# A nanobody interface with a Rhodococcus NIPSNAP protein

The target is a NIPSNAP family protein from Rhodococcus. Its site combines β-strands, neighbouring helices and loops, and the binder is a nanobody (VHH) of 112 residues.

Target sequence: MIYEIREYVAVPGKLSAIIDFFTNHTARMFKRYDMELISAGHTLIGEHSFGELVYTVRFANLAELENKWSQMLADPEWQQAFAAAESDGPLIRTMRRRVIDGSSIEEAP

Starting nanobody: EVQLVESGGGLVQAGGSLRLSCVASGINIEGLTLAWYRQPPGNERDWVATISLGGTFYADSVKGRFTVSRDNAKNTLYLQMNSLEPEDTATYYCWDLHWDIWGQGTLVTVSS

Every structure and every effect on binding described here is computed, not measured. Numbering runs sequentially along each chain and follows no antibody scheme.

The target's strands supply R6, Y8, T94, M95 and R97, its helices supply L73, W78, F82, A83 and E86, and a loop carries P90 and I92. At the start, the nanobody's CDR3 reaches both strands and helices, while CDR2 lies near target A83, E86 and P90. Each round is compared with the parent sequence, the best design so far.

## The CDR loops around the site

Round 1 makes the CDR2 change F57Q, and predicted affinity is lower. Phenylalanine rests against target G89 and P90, whereas glutamine keeps only P90. The hydrogen bond from binder T33 to target E86 also disappears, and either loss may contribute.

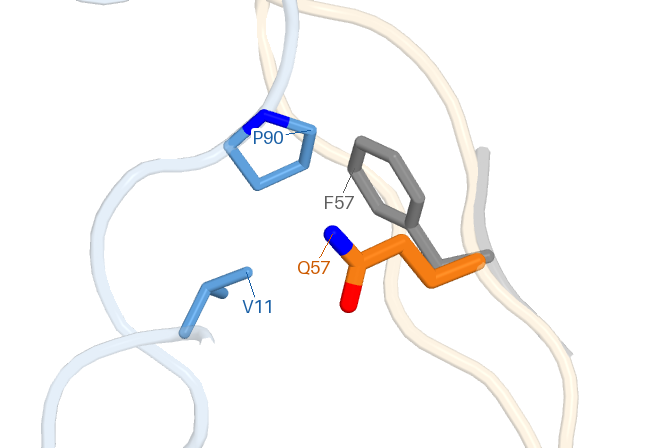
F57Q near target V11 and P90, with the old binder laid onto the new pose, the old side chain gray, the new one orange and target residues blue. Each close-up shows one of several predicted models, with close polar atoms joined by dashes; the text counts only contacts that most of the models share.

Round 2, E30K/F57Q/W99H, is expected to enhance affinity. In CDR1, E30 only grazes target Q79, and K30 has no lasting contact. Binder Q57 again keeps target P90. In CDR3, tryptophan spreads over target E66, W69, S70 and L73, while the smaller histidine meets only L73.

The nanobody shifts: the backbones of its L53 and G54 now hydrogen-bond to target E86, and its L97 reaches target T94. Binder T33 and Y37 lose their hydrogen bonds to the target, and binder T50 leaves target P90. The new seating may explain the gain, but no single change can take the credit. All three enter the parent sequence.

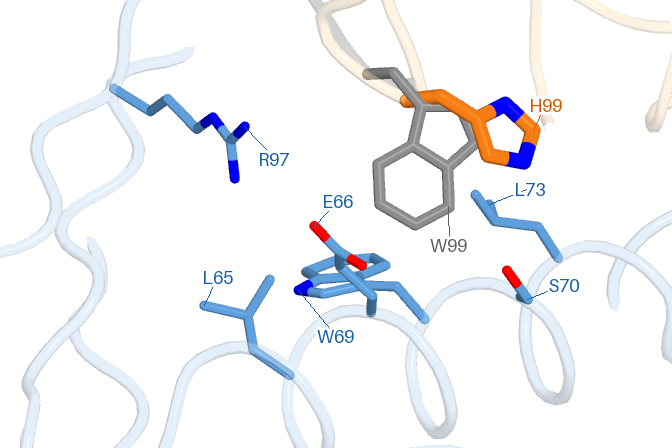
W99H beside target E66, W69, S70 and L73.

Round 3 tries L32I in CDR1, giving what is expected to be a much weaker binder. Neither side chain holds a contact with the target, and binder Q57 and W95 even gain contacts with target V11 and T94, respectively. The contacts do not explain this result.

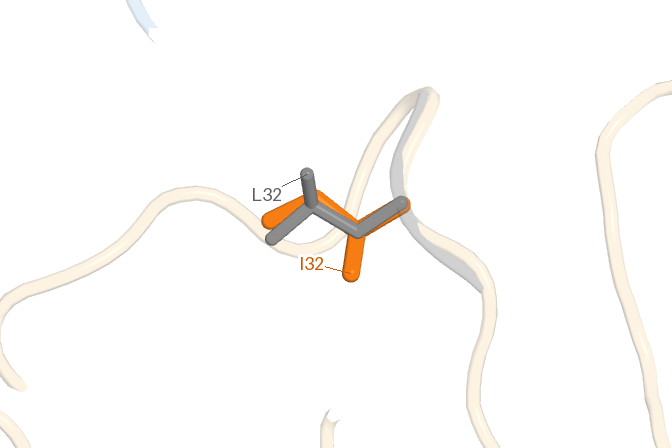
L32I, with no target residue close enough to be drawn.

In round 4, H98Y is expected to reduce affinity. This CDR3 histidine sits among target L73, W78 and F82, with its backbone hydrogen-bonded to target R6. Tyrosine keeps all of this and adds target Y8, which binder L97 now also reaches. One possible cost is placing a hydroxyl deep in a largely nonpolar pocket.

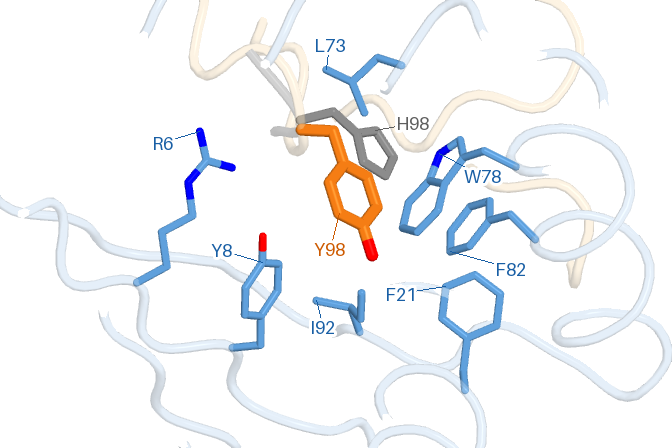
H98Y among target R6, Y8, L73, W78 and F82.

Round 5 combines G54Y/H99Y/D100Q, and predicted affinity is far lower. In the parent sequence, the G54 backbone bonds to target E86, H99 touches target L73, and D100 lies against target M95 and forms a salt bridge with target R97. The variant cannot be placed reliably on the target, so the effects of added bulk and lost charge cannot be separated.

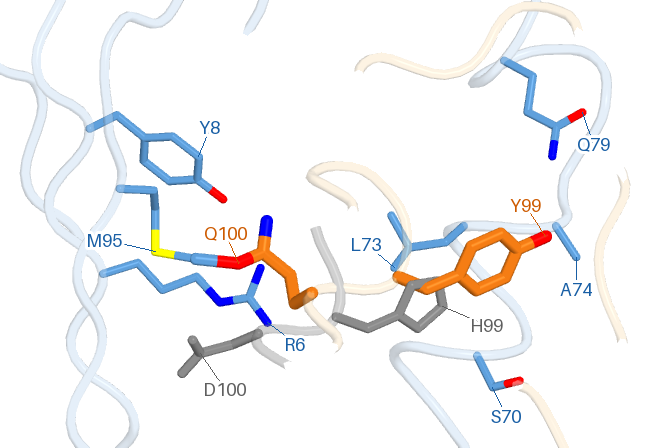
D100Q and H99Y, with target residues including R6, S70, L73 and M95.

Round 6 makes G54A alone, which is expected to reduce affinity sharply. Alanine touches target A83 but loses glycine's backbone hydrogen bond to target E86. As the nanobody shifts, its S52 and L53 also lose their bonds to that glutamate, and its L97 leaves target T94. New contacts with target Q79, F82 and P90 do not compensate. Even a methyl group seems to disturb the turn that holds the carboxylate.

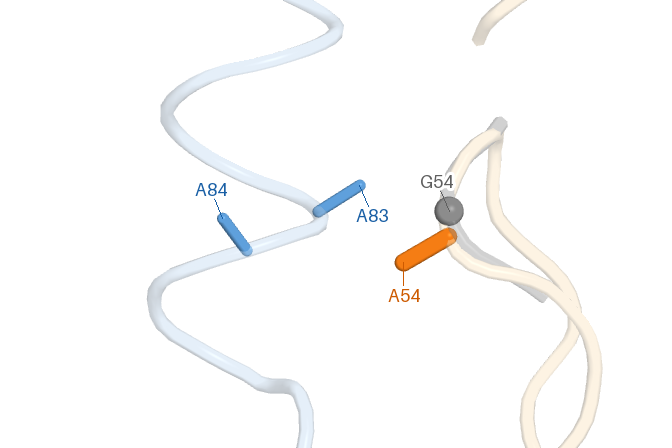
G54A near target A83 and A84, with the old binder laid onto the new pose.

## The strands and the adjoining helices

With L97P in round 7, the nanobody is expected to be a far weaker binder. This CDR3 leucine covers target I92, T94 and M95, and the proline variant has no dependable modelled position. Proline has a shorter reach and restricts the backbone, so it could spoil both packing and loop shape.

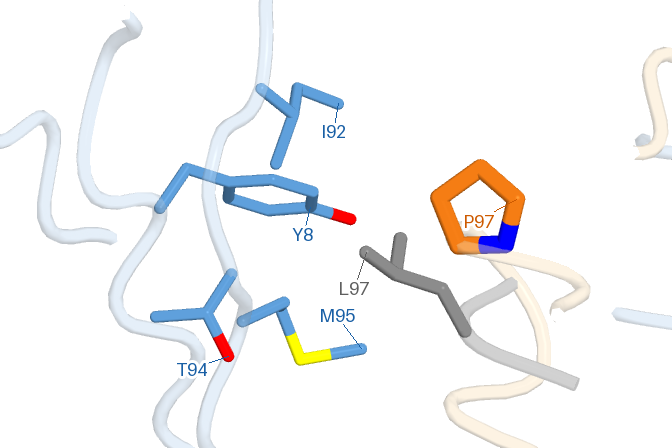
L97P beside target Y8, I92, T94 and M95.

Round 8 introduces H98F, and predicted affinity is higher. Phenylalanine preserves the backbone bond to target R6 and the contacts with target L73, W78 and F82, while adding target Y8 and I92. Binder L97 also gains target Y8. Since tyrosine differs only by its hydroxyl, the pocket appears to prefer a wholly nonpolar ring. H98F is carried forward.

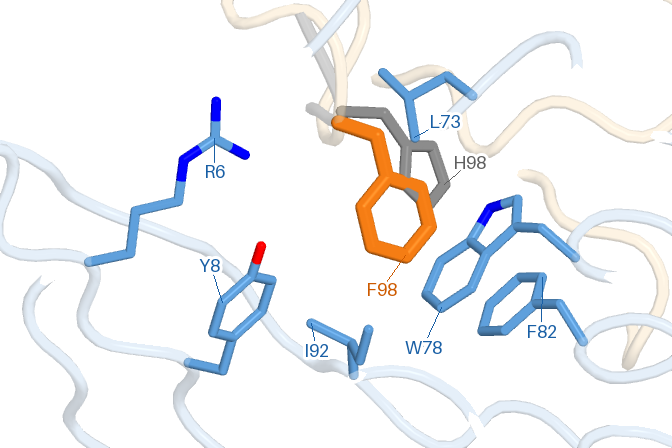
H98F among target R6, Y8, L73, W78, F82 and I92.

The round 9 change, L53P in CDR2, is expected to enhance affinity. Leucine touches target A83 and bonds through its backbone to target E86. Proline, which has no backbone NH, gives up that bond but nestles against target F82, A83 and E86, while binder L32 gains target W78. Closer packing and a stiffer turn plausibly outweigh the lost bond. L53P joins the parent sequence.

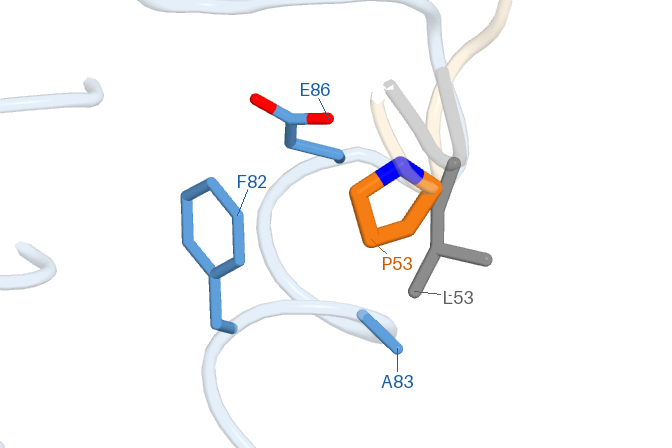
L53P beside target F82, A83 and E86.

Predicted affinity is much lower after H99D in round 10. Histidine leans on target L73, which aspartate scarcely reaches. The nanobody shifts, and its L32 loses target W78. A short, charged side chain is probably a poor partner for this nonpolar patch of helix.

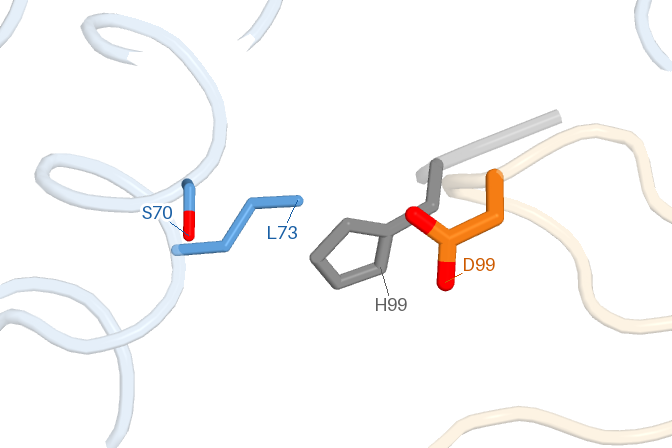
H99D near target S70 and L73.

## The target's P90 loop and the strand that follows

Round 11 makes G55V in CDR2, which is expected to reduce affinity greatly. Glycine only brushes target P90, yet with valine no trustworthy arrangement of the complex emerges. Glycine may matter here for the backbone angles it allows or the space it leaves.

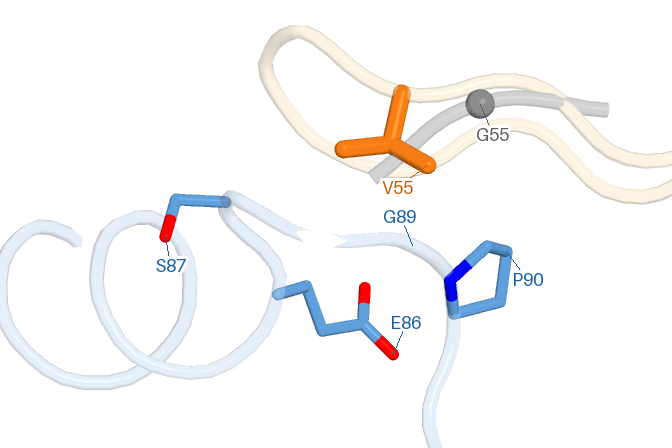
G55V near target E86, S87, G89 and P90.

In round 12, D100W yields what is expected to be a much weaker binder. Tryptophan still lies against target M95 and R97, but cannot form aspartate's salt bridge to the arginine. Binder Q57 also loses a hydrogen bond that it makes in the parent sequence to the backbone of target I92. A large ring apparently cannot substitute for the charge pair.

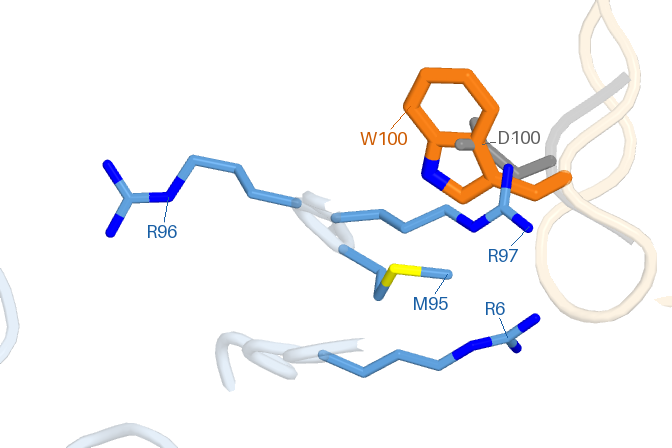
D100W beside target R6, M95, R96 and R97.

Round 13 combines Q57W/W95V/F98Y, and predicted affinity is far lower. In the parent sequence, Q57 engages target P90 and I92, W95 covers target M95, and F98 fills the aromatic pocket. The variant's placement is too uncertain to read new contacts. It replaces a hydrogen-bonding amide, shrinks a packing residue and adds a hydroxyl, any of which could contribute.

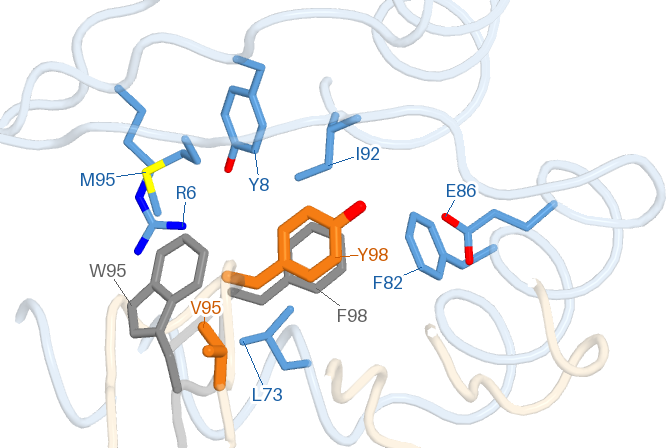
F98Y and W95V, with target residues including Y8, L73, F82, I92 and M95.

Round 14 tests D100Q by itself, and it is expected to reduce affinity severely. The neutral amide cannot reproduce aspartate's salt bridge to target R97, and no reliable complex is predicted. Together with D100W, this suggests that the negative charge matters. The same change may have contributed in round 5, although the parent sequence differs there.

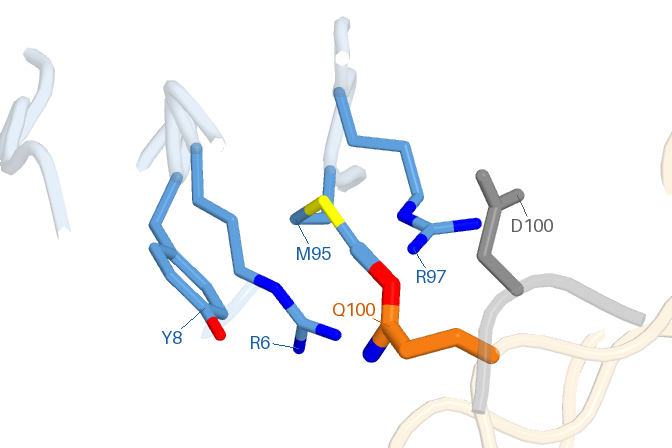
D100Q near target R6, Y8, M95 and R97.

Round 15, T56E in CDR2, leaves predicted affinity about the same. Threonine makes only glancing contact with target P90, and glutamate finds no steady partner, so there seems little to gain or lose. The parent sequence keeps threonine.

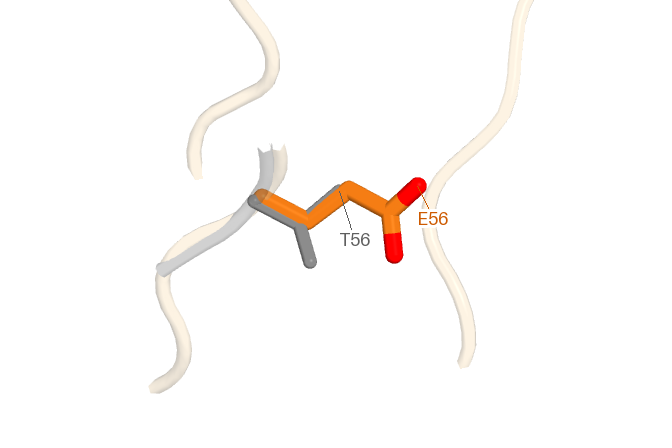
T56E, with no target residue near enough to be shown.

## The helical face and its surroundings

In round 16, H99M is expected to have little effect on affinity. Methionine retains histidine's contact with target L73 and extends to target W69 and S70. The wider contact brings no evident advantage, and histidine stays.

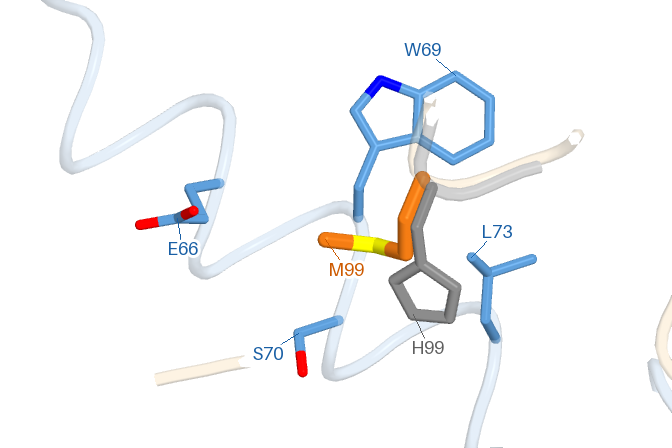
H99M beside target E66, W69, S70 and L73.

With L32P in round 17, predicted affinity is essentially unchanged. Leucine touches target W78, and proline adds target F82, but binder E1 now approaches the like-charged target E66. These effects may offset each other, and the change is not kept.

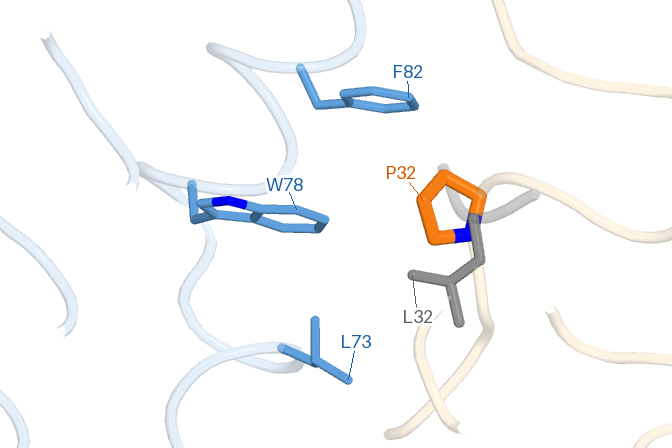
L32P near target L73, W78 and F82.

Round 18 makes T33P/G55H/L97S, and the result is expected to be a far weaker binder. The nanobody adopts a different orientation. Its P33 rests on target F82, which threonine only skims, and its H55 meets target A83, whereas glycine lies near target P90. Its S97 retains just a faint contact with target M95, where leucine covers target Y8, I92, T94 and M95. Losing that nonpolar cover is a plausible cause, though this round does not isolate it.

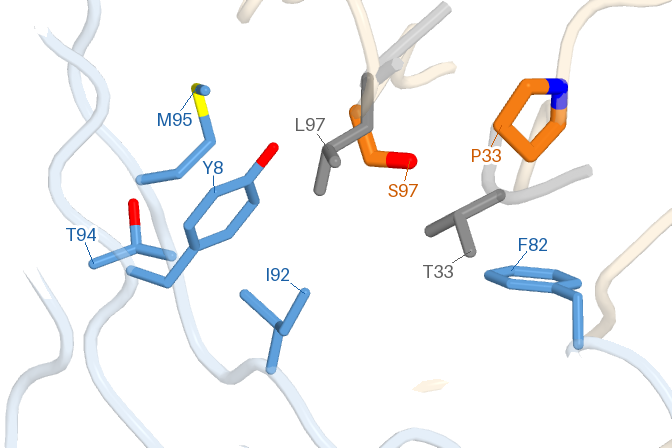
L97S and T33P with target Y8, F82, I92, T94 and M95.

## The interface as a whole

The best design is the one from round 9, carrying E30K/L53P/F57Q/H98F/W99H. Its predicted affinity is far higher than that of the starting nanobody, and its interface is modelled with confidence.

Final nanobody: EVQLVESGGGLVQAGGSLRLSCVASGINIKGLTLAWYRQPPGNERDWVATISPGGTQYADSVKGRFTVSRDNAKNTLYLQMNSLEPEDTATYYCWDLFHDIWGQGTLVTVSS

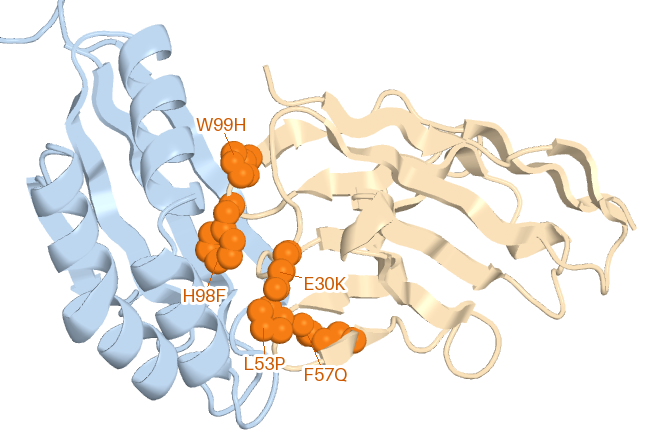
The final complex, with the target pale blue, the binder pale orange and the side chains that differ from the start as orange spheres.

The predictions favor a nonpolar centre in CDR3 with a charge pair beside it. Binder F98 fills the pocket lined by target Y8, L73, W78, F82 and I92, binder L97 and W95 cover the strand around target M95, and binder D100 pairs with target R97. In CDR2 they favor a compact turn, with P53 against the target helix and S52 and the G54 backbone hydrogen-bonded to target E86. Binder Q57 and Y37 add hydrogen bonds to target I92 and T94, respectively.

On the binder, the predictions argue against replacing the glycines at 54 and 55, removing the charge at 100, or placing proline at 97, tyrosine at 98, aspartate at 99 or isoleucine at 32. Proline at 32, glutamate at 56 and methionine at 99 are tolerated without clear gain. Extra contact alone does not ensure higher predicted affinity: this site appears to reward nonpolar side chains in its pocket and well-placed partners for its charged residues.